Scientist: Two sequences to start from. The first is the target, a VapC-family toxin from a Nostocaceae cyanobacterium; the second is the nanobody we begin with.
Target: MIQKVLLDDDILLDILLEREPFVEDSSKIWELIEAKQIEGYVTLTTLNKIFDVGRDNGGFEIAWEAISEIRSVIEVCIIDDKILEIAYSYHLKDFEQSIQLACAKFFKLDYILTRKLEYIKSSQQKLPDSLQDFFL
Starting nanobody: QVQLVETGGGLVQPGGSLRLSCTASGFFVRLLGMTWYRQAPGKQRELVAVINFGGDYINYTDSVRGRFTISRDNTKNMVYLQMNSLKPEDTAVYYCNVNFGISWGQGTQVTVSS

Backbone model:
Amino acid sequence: MIQKVLLDDDILLDILLEREPFVEDSSKIWELIEAKQIEGYVTLTTLNKIFDVGRDNGGFEIAWEAISEIRSVIEVCIIDDKILEIAYSYHLKDFEQSIQLACAKFFKLDYILTRKLEYIKSSQQKLPDSLQDFFL
Amino acid sequence: QVQLVETGGGLVQPGGSLRLSCTASGFFVRLLGMTWYRQAPGKQRELVAVINFGGDYINYTDSVRGRFTISRDNTKNMVYLQMNSLKPEDTAVYYCNVNFGISWGQGTQVTVSS
Repeated sequence: MIQKVLLDDDILLDILLEREPFVEDSSKIWELIEAKQIEGYVTLTTLNKIFDVGRDNGGFEIAWEAISEIRSVIEVCIIDDKILEIAYSYHLKDFEQSIQLACAKFFKLDYILTRKLEYIKSSQQKLPDSLQDFFL
Repeated sequence: QVQLVETGGGLVQPGGSLRLSCTASGFFVRLLGMTWYRQAPGKQRELVAVINFGGDYINYTDSVRGRFTISRDNTKNMVYLQMNSLKPEDTAVYYCNVNFGISWGQGTQVTVSS
């Protein structure tokens, strides 16, 4: 069964910014998604962050290209009121973390890939069991 | 780290032509296409031409549209800029880059003598 993973902005920015020592592992994740060996997902907030970083580093054309190329490989979680209700039920201090958990729950994603330690620490109190094994 | 090598610059008369080349290496994954920028003395670096990874989107800054042509060879991680009908205002150091471009090469000088 193909694993389904939600990518936090760290994973994509590691690649786009060549961030050592993480870029090698994050690139392997991208290659698995590109080869369709796992399914990758992002939230709109993650795309917004990627766009802002791209615009600040290379300009708006580069930022738009990044959105286009990511969308050609990775699915976007559509966020509506149902997702927001699930996010509210998690009620975490970090809004985006609550949204990511809600997307993973609603779309039955297997993992959330992130390097944010605060997400890992706070989620240990409220996460579904299947989401804990994939925090980087 | 990412290494970028630009070549093909030189001194040319107004109305002349040059062809620039860029080779990129040292990246783990190239998500985006390759982009040409230029920087004239005392000015900020500006985008000149972009070709996306798939090659189906090409765009130019207005001042070069119709005169410059970007092309690529993804098998060699090379990008080219054919520059025709050169003007003195095209005088700059030309750079290429990949992804979000935090590393830059030395660039290649283009000088159009008035």
What does the binder face?

Colleague: A mostly helical surface, largely hydrophobic, with the target's Leu16, Leu17, Trp30, Ile50, Val53, Ile62 and Ala66 among its main features. Glutamates stud it: Glu18, Glu24, Glu34, Glu61, Glu65 and Glu69. The binder's Phe100, in CDR3, makes the widest hydrophobic contact, while CDR1 and CDR2 cover the rest. Numbering simply counts along each chain, so it won't match standard antibody schemes. Both the structures and the verdicts here are computed, not measured.

Scientist: First step: Phe28→Thr + Ile51→Ser + Tyr57→Leu, one edit in CDR1 and two in CDR2. Does this improve binding, or is it a liability?

Colleague: It's a predicted liability, so the baseline stays. Phe28 packs on the target's Val23 and Glu24; Thr28 only grazes Glu18 and Ser27. Tyr57 hydrogen-bonds to Glu61, and Leu57 makes no steady contact. Ile51 had little contact to lose. Binder Gly33 also loses its backbone hydrogen bond to Glu65. A likely reason is lost aromatic packing at 28 and lost hydrogen bonding at 57, since leucine's side chain can't hydrogen-bond.

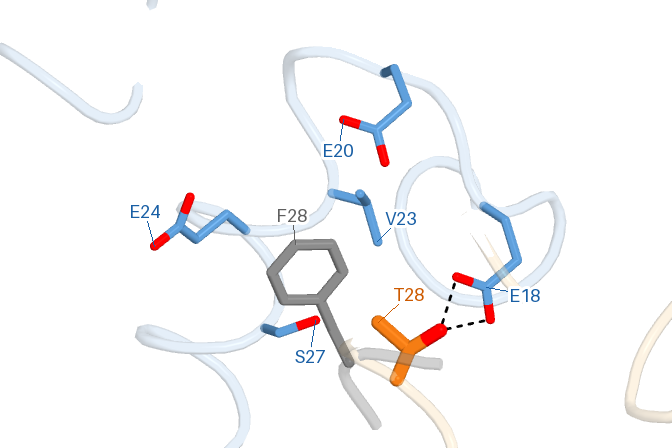
Phe28→Thr on the binder, old side chain gray and new one orange, with the target's Glu18, Glu20, Val23, Glu24 and Ser27 in blue. Throughout, dashed lines are the polar contacts of just the one model drawn; the text counts only contacts that most of the models share.

Scientist: Next step, again on the starting design: Arg30→Thr in CDR1 + Gly101→Asn in CDR3. Verdict?

Colleague: Strongly detrimental, by prediction; the baseline is unchanged. The model can't place this variant reliably on the target, so there are no new contacts to read. Neither Arg30 nor Gly101 makes a steady contact beforehand, so the interface doesn't explain the drop.

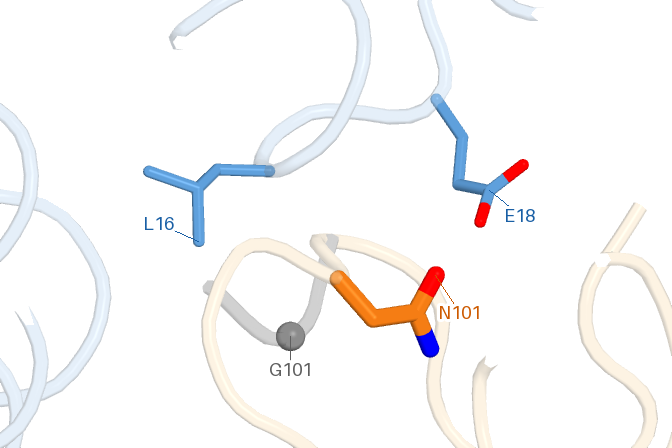
Gly101→Asn, with the variant laid onto the earlier design's pose, near the target's Leu16 and Glu18.

Scientist: Phe27→Lys + Gly33→Trp, both in CDR1, + Phe100→Met in CDR3. Does that step compromise binding relative to the baseline?

Colleague: Yes, severely, according to the prediction, and the edits are dropped. No trustworthy placement emerges. Phe100 is the central loss to consider: it packs on the target's Leu16, Leu17, Ile50, Val53, Gly54, Ile62 and Ala66, and its backbone pairs with that of Leu16. Methionine is hydrophobic but lacks the aromatic ring, which may matter here. Still, Phe27 and Gly33 change too, so the blame can't be assigned.

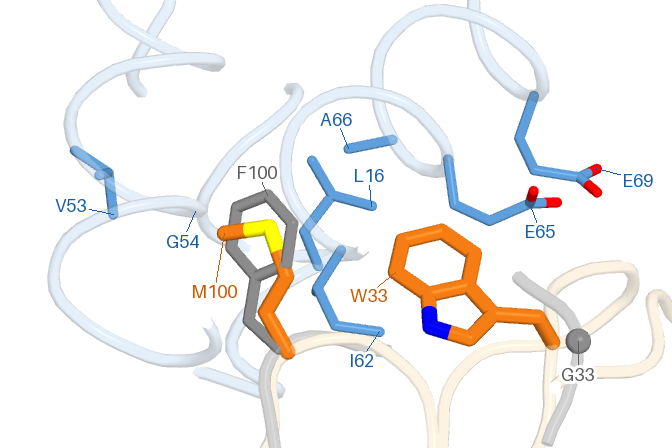
Phe100→Met and Gly33→Trp, with the target's Leu16, Val53, Gly54, Ile62, Glu65, Ala66 and Glu69.

Scientist: I'm deciding whether to order the Val29→Ser + Tyr57→Ser + Ile102→Thr variant, with one edit in each CDR. Does it bind better or worse than the baseline?

Colleague: Much worse, as predicted, so the starting design remains the baseline. Before the step, Val29 packs on the target's Ile15, Ser27 and Glu31, Tyr57 hydrogen-bonds to Glu61, and Ile102 packs on Leu17. Afterward the pose is too uncertain to show what replaces them. All three side chains shrink, two of them from hydrophobic to polar, but nothing here separates their effects.

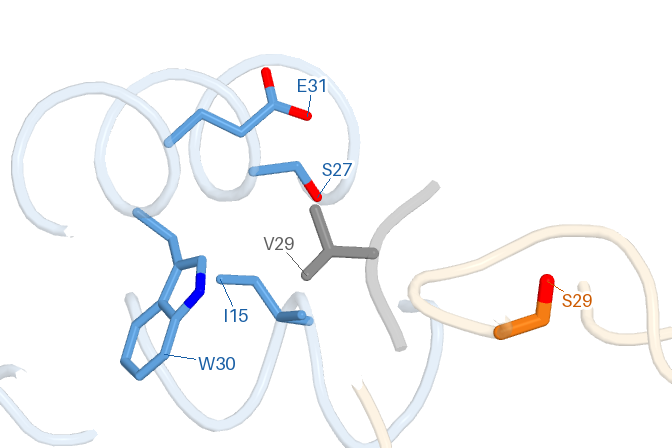
Val29→Ser, with the variant laid onto the earlier design's pose, beside the target's Ile15, Ser27, Trp30 and Glu31.

Scientist: Gly33→Phe in CDR1 + Tyr57→Ser in CDR2. Does this step improve binding, or is it a liability?

Colleague: It's predicted to improve binding, and both edits enter the baseline. Gly33 offers only a backbone hydrogen bond to Glu65. Phe33 packs on the target's Leu16, Ile62, Glu65 and Ala66, and Ser57 hydrogen-bonds to Glu65 in place of Tyr57's bond to Glu61. Nearby, binder Arg30 now packs on Trp30 and forms a salt bridge with Glu34, though Phe28 and Val29 give up some packing. My inference is that an aromatic side chain suits this hydrophobic patch, but the pair arrives together, so neither edit earns sole credit.

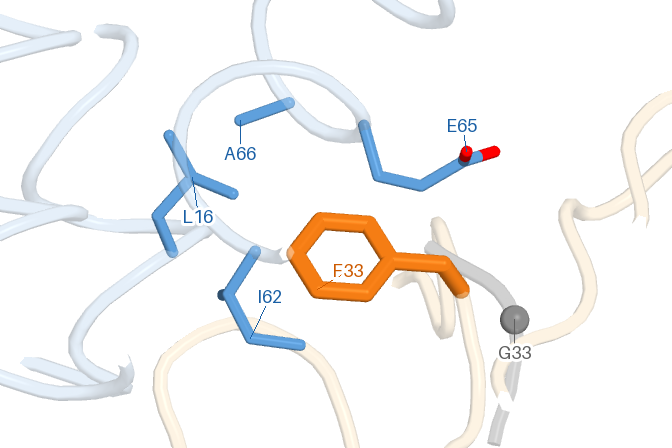
Gly33→Phe, with the target's Leu16, Ile62, Glu65 and Ala66.

Scientist: On that new baseline, Phe28→His in CDR1 + Gly101→Asn + Ile102→Thr in CDR3. Verdict?

Colleague: Neutral in the predictions, so the edits aren't carried forward. His28 hydrogen-bonds to the target's Glu18 and Glu20 and packs on Val23 and Glu24, where Phe28 had no steady contact. Asn101 just touches Leu16, and Thr102 packs on Asn57 instead of Leu17. Against that, binder Gln1 loses a backbone hydrogen bond to Glu20, and Asn99 loses one to the backbone of Ile15. Gains and losses may simply offset each other.

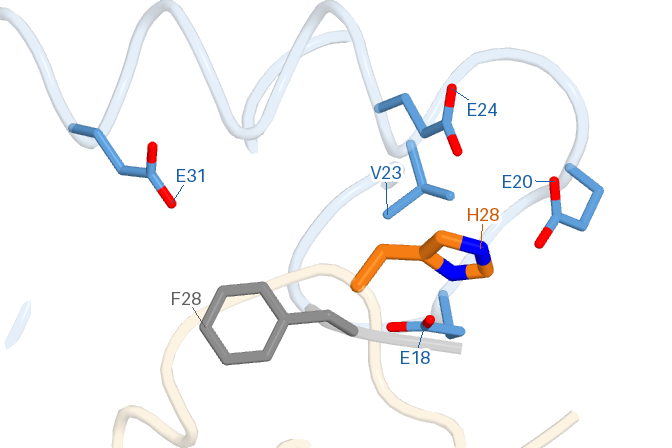
Phe28→His, with the target's Glu18, Glu20, Val23, Glu24 and Glu31.

Scientist: Phe53→Val in CDR2 + Ile102→Leu in CDR3. Does this step compromise binding relative to the baseline?

Colleague: Yes, it's predicted to bind less well, and the baseline holds. Phe53 makes only marginal contact with the target's Glu34 and Glu69, and Val53 makes none that lasts. Leu102 still packs on Leu17, as Ile102 does, and binder Asn52 even gains packing on Glu69. Those small shifts don't really account for the loss.

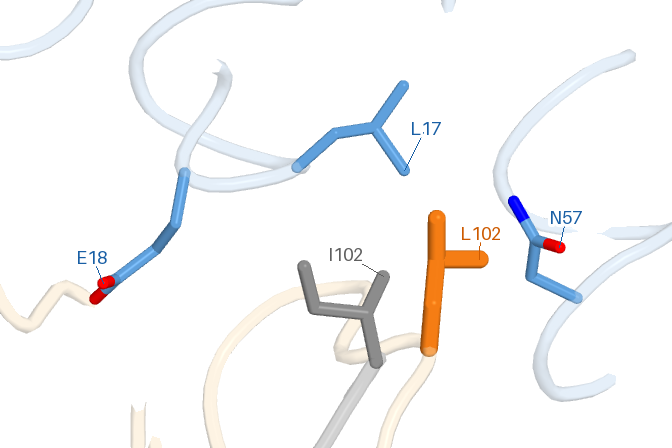
Ile102→Leu, with the target's Leu17, Glu18 and Asn57.

Scientist: I'm weighing an order for Val29→Ser + Arg30→Thr in CDR1 + Asn99→Gly in CDR3. Better or worse than the baseline?

Colleague: Better, by prediction; all three edits are kept. That's notable, because Arg30 gives up salt bridges to the target's Glu31 and Glu34. Thr30 hydrogen-bonds to Trp30 and Glu34 instead. Ser29 and Gly99 make only light contact, where Val29 packed on Val23 and Asn99 bonded to the backbone of Ile15. Elsewhere, binder Leu31 adds packing on Ile15 and Phe27 on Ser27. Perhaps the threonine's hydrogen bonds and the added packing outweigh the lost charge pairing, but the edits aren't separated.

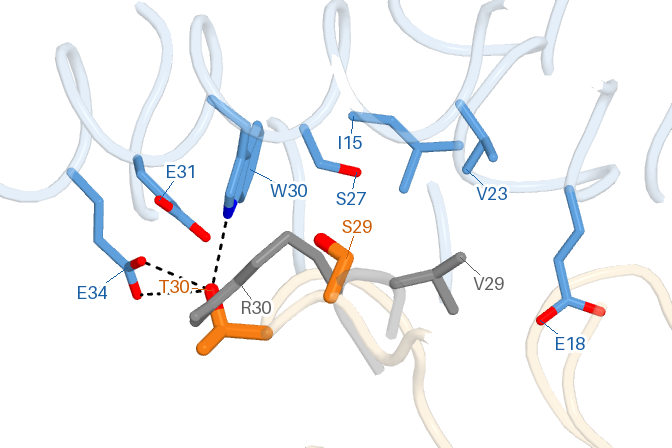
Arg30→Thr and Val29→Ser, with the target's Ile15, Glu18, Val23, Ser27, Trp30, Glu31 and Glu34.

Scientist: Asn59→Arg in CDR2 + Gly101→Asn in CDR3. Does this step improve binding, or is it a liability?

Colleague: An improvement, the predictions say, and both edits join the baseline. Asn59 hydrogen-bonds to the target's Glu65; Arg59 forms salt bridges with both Glu61 and Glu65. Position 101 barely touches Leu16 before or after. Phe100 also gains a backbone hydrogen bond to Asn57 and packing on Ala63. A positive side chain between two glutamates is a plausible reason, although Asn101 comes along with it.

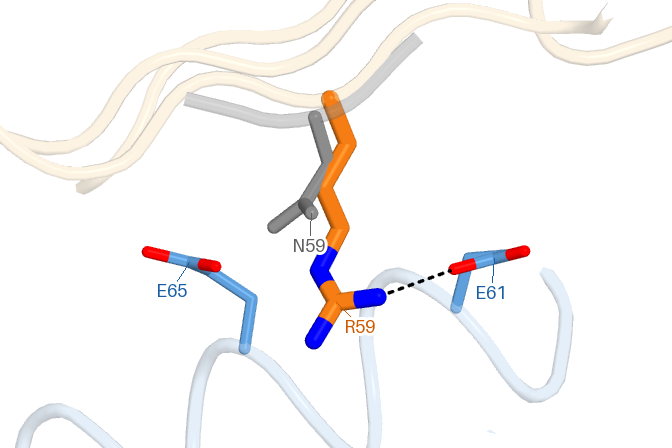
Asn59→Arg, with the target's Glu61 and Glu65.

Scientist: Leu31→Met in CDR1 + Phe100→Tyr + Ile102→Phe in CDR3. Verdict on this step?

Colleague: Heavily detrimental, as modelled, so none of it is kept. The pose becomes unreliable. In the baseline, Leu31 packs on the target's Ile15, Leu16, Trp30 and Glu69, Phe100 sits against a broad, mostly hydrophobic set from Leu13 to Ala66, and Ile102 packs on Asn57. Tyrosine keeps the ring but brings a polar hydroxyl to that setting, a possible cost, though three edits at once leave the cause open.

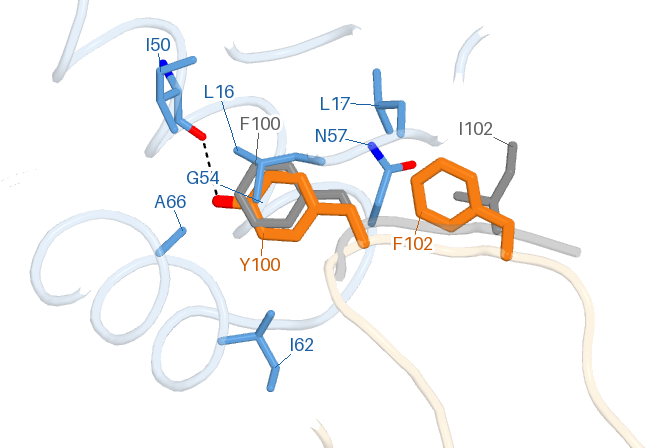
Phe100→Tyr and Ile102→Phe, with the target's Leu16, Leu17, Ile50, Gly54, Asn57, Ile62 and Ala66.

Scientist: Phe27→Tyr + Leu31→Ser, both in CDR1. Does that compromise binding relative to the baseline?

Colleague: Yes, by a large predicted margin; the baseline stands. Ser31 hydrogen-bonds to the target's Trp30 and Glu34, but gives up Leu31's packing on Ile15, Leu16 and Glu69. Tyr27 packs on Glu18 rather than on Val23, Glu24 and Ser27. Binder Thr30 loses its own hydrogen bonds to Trp30 and Glu34. The likely lesson is that new polar contacts don't repay the lost hydrophobic ones.

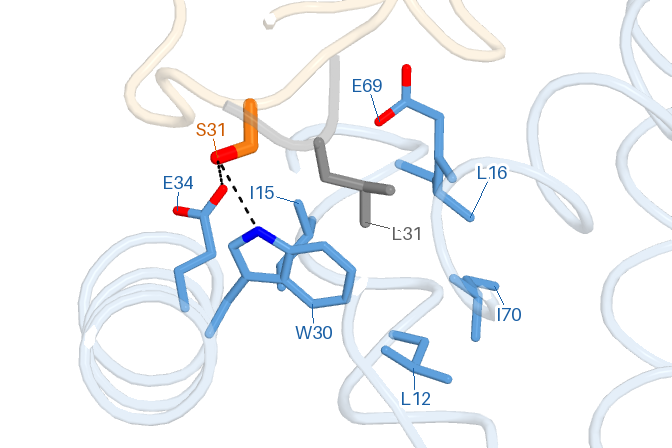
Leu31→Ser, with the target's Leu12, Ile15, Leu16, Trp30, Glu34, Glu69 and Ile70.

Scientist: Thr30→Arg + Phe33→Gly in CDR1 + Ile102→Pro in CDR3. Would this variant bind better or worse than the baseline if I ordered it?

Colleague: Far worse, on the prediction, and the edits are left out. Gly33 makes no steady contact, so Phe33's packing on the target's Ile62, Glu65 and Ala66 disappears. Arg30 only brushes Trp30 and Glu31, without Thr30's hydrogen bonds. Pro102 packs on Leu17 instead of Asn57. Losing the aromatic side chain at 33 is a reasonable suspect, but not an isolated one.

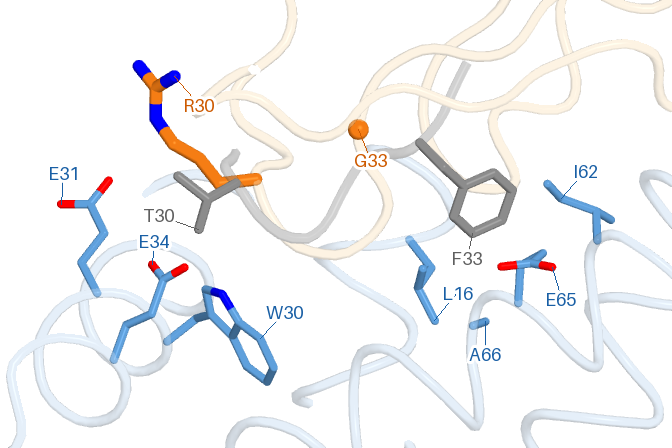
Thr30→Arg and Phe33→Gly, with the target's Leu16, Trp30, Glu31, Glu34, Ile62, Glu65 and Ala66.

Scientist: Then Thr30→Arg + Phe33→Gly alone, leaving Ile102 in place. Does this step improve binding, or is it a liability?

Colleague: A serious liability in the predictions; the baseline keeps Thr30 and Phe33. The complex can't be placed dependably. So the pair is damaging even without a proline at 102. Glycine has no side chain to cover the hydrophobic patch, which fits, but the two edits still aren't tested apart.

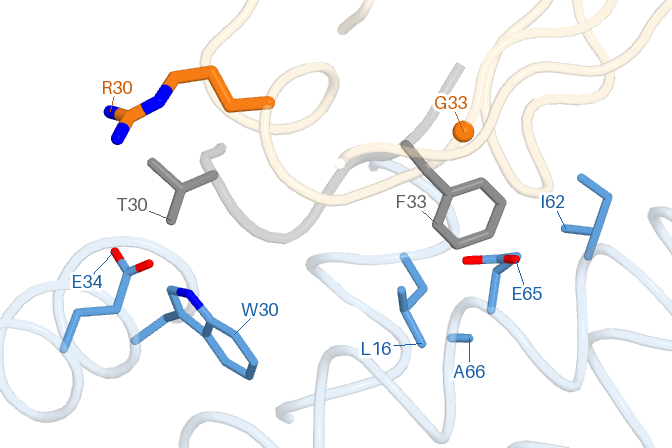
Phe33→Gly and Thr30→Arg, with the target's Leu16, Trp30, Glu34, Ile62, Glu65 and Ala66.

Scientist: Thr30→Pro + Leu32→Thr in CDR1 + Ile102→Phe in CDR3. Verdict?

Colleague: Markedly detrimental, by prediction, and the baseline doesn't move. Pro30 packs on the target's Ser27, Trp30 and Glu31 but loses Thr30's hydrogen bonds. Thr32 drops Leu32's packing on Ile15, Leu16 and Glu18. Phe102 packs on Asn57 and Gly58, yet neighboring Phe100 loses its backbone hydrogen bond to Asn57 and its packing on Ala63. Swapping a hydrophobic leucine for a smaller, polar threonine probably contributes.

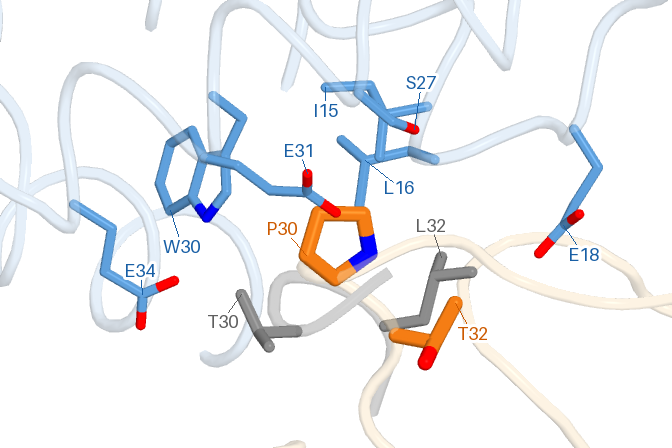
Thr30→Pro and Leu32→Thr, with the target's Ile15, Leu16, Glu18, Ser27, Trp30, Glu31 and Glu34.

Scientist: Leu31→Tyr + Phe33→Lys in CDR1 + Gly99→Phe in CDR3. Does this step compromise binding relative to the baseline?

Colleague: Yes, drastically, as computed, and the baseline is retained. No dependable pose survives. Leu31 and Phe33 supply much of CDR1's packing, while Gly99 makes only light contact with the target's Leu16 and Ile62. Lysine could attract Glu65, but it lacks phenylalanine's aromatic surface; that may hurt, alongside the added bulk at 31 and 99.

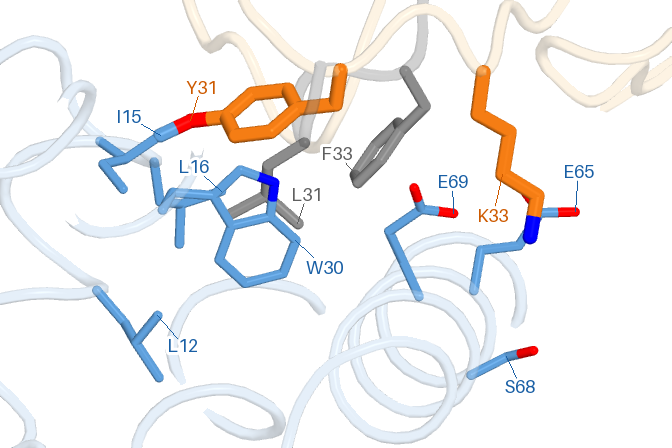
Leu31→Tyr and Phe33→Lys, with the target's Leu12, Ile15, Leu16, Trp30, Glu65, Ser68 and Glu69.

Scientist: So which design ends up on top?

Colleague: The one formed by Asn59→Arg + Gly101→Asn, built on the earlier accepted edits. It's predicted to be far better than the starting nanobody, with a confidently modelled interface. Relative to the start, it carries Ser29, Thr30, Phe33, Ser57, Arg59, Gly99 and Asn101.
Final nanobody: QVQLVETGGGLVQPGGSLRLSCTASGFFSTLLFMTWYRQAPGKQRELVAVINFGGDSIRYTDSVRGRFTISRDNTKNMVYLQMNSLKPEDTAVYYCNVGFNISWGQGTQVTVSS

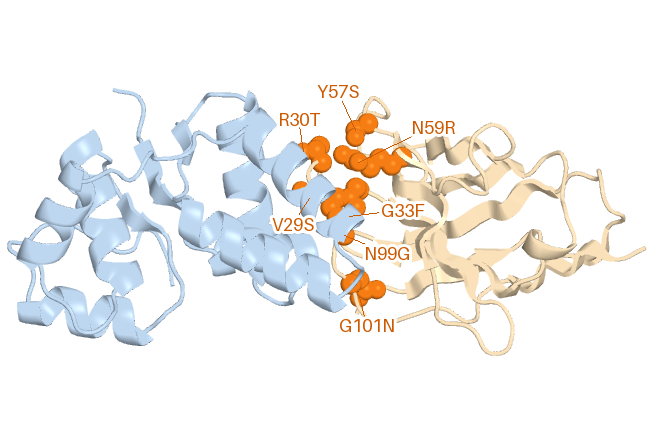
The whole final complex, target pale blue and binder pale orange, with the side chains that differ from the start as orange spheres.

Scientist: What does this target want from a binder?

Colleague: The predictions favor hydrophobic side chains at the core: Phe100 above all, with Leu31, Leu32 and Phe33 in CDR1. Every replacement tried at 31, 32 or 100 sits in a step that fails badly, as does each departure from Phe33, though always alongside other edits. Around that core, they favor side chains that answer the target's glutamates: Arg59 for Glu61 and Glu65, Ser57 for Glu65, and Thr30 for Glu34 and Trp30.

Positive charge isn't a universal remedy, since Arg30 gives way to Thr30 in a favorable step. Context matters too: Arg30→Thr, Val29→Ser and Tyr57→Ser each appear in both failing and improving steps. Gly101→Asn appears in failing, neutral and improving ones, so its own effect is unclear. Position 102 contacts the target, but no replacement there features in an improvement. What to avoid, then, is trading the hydrophobic core for polar or charged groups, or stripping Phe33 back to glycine.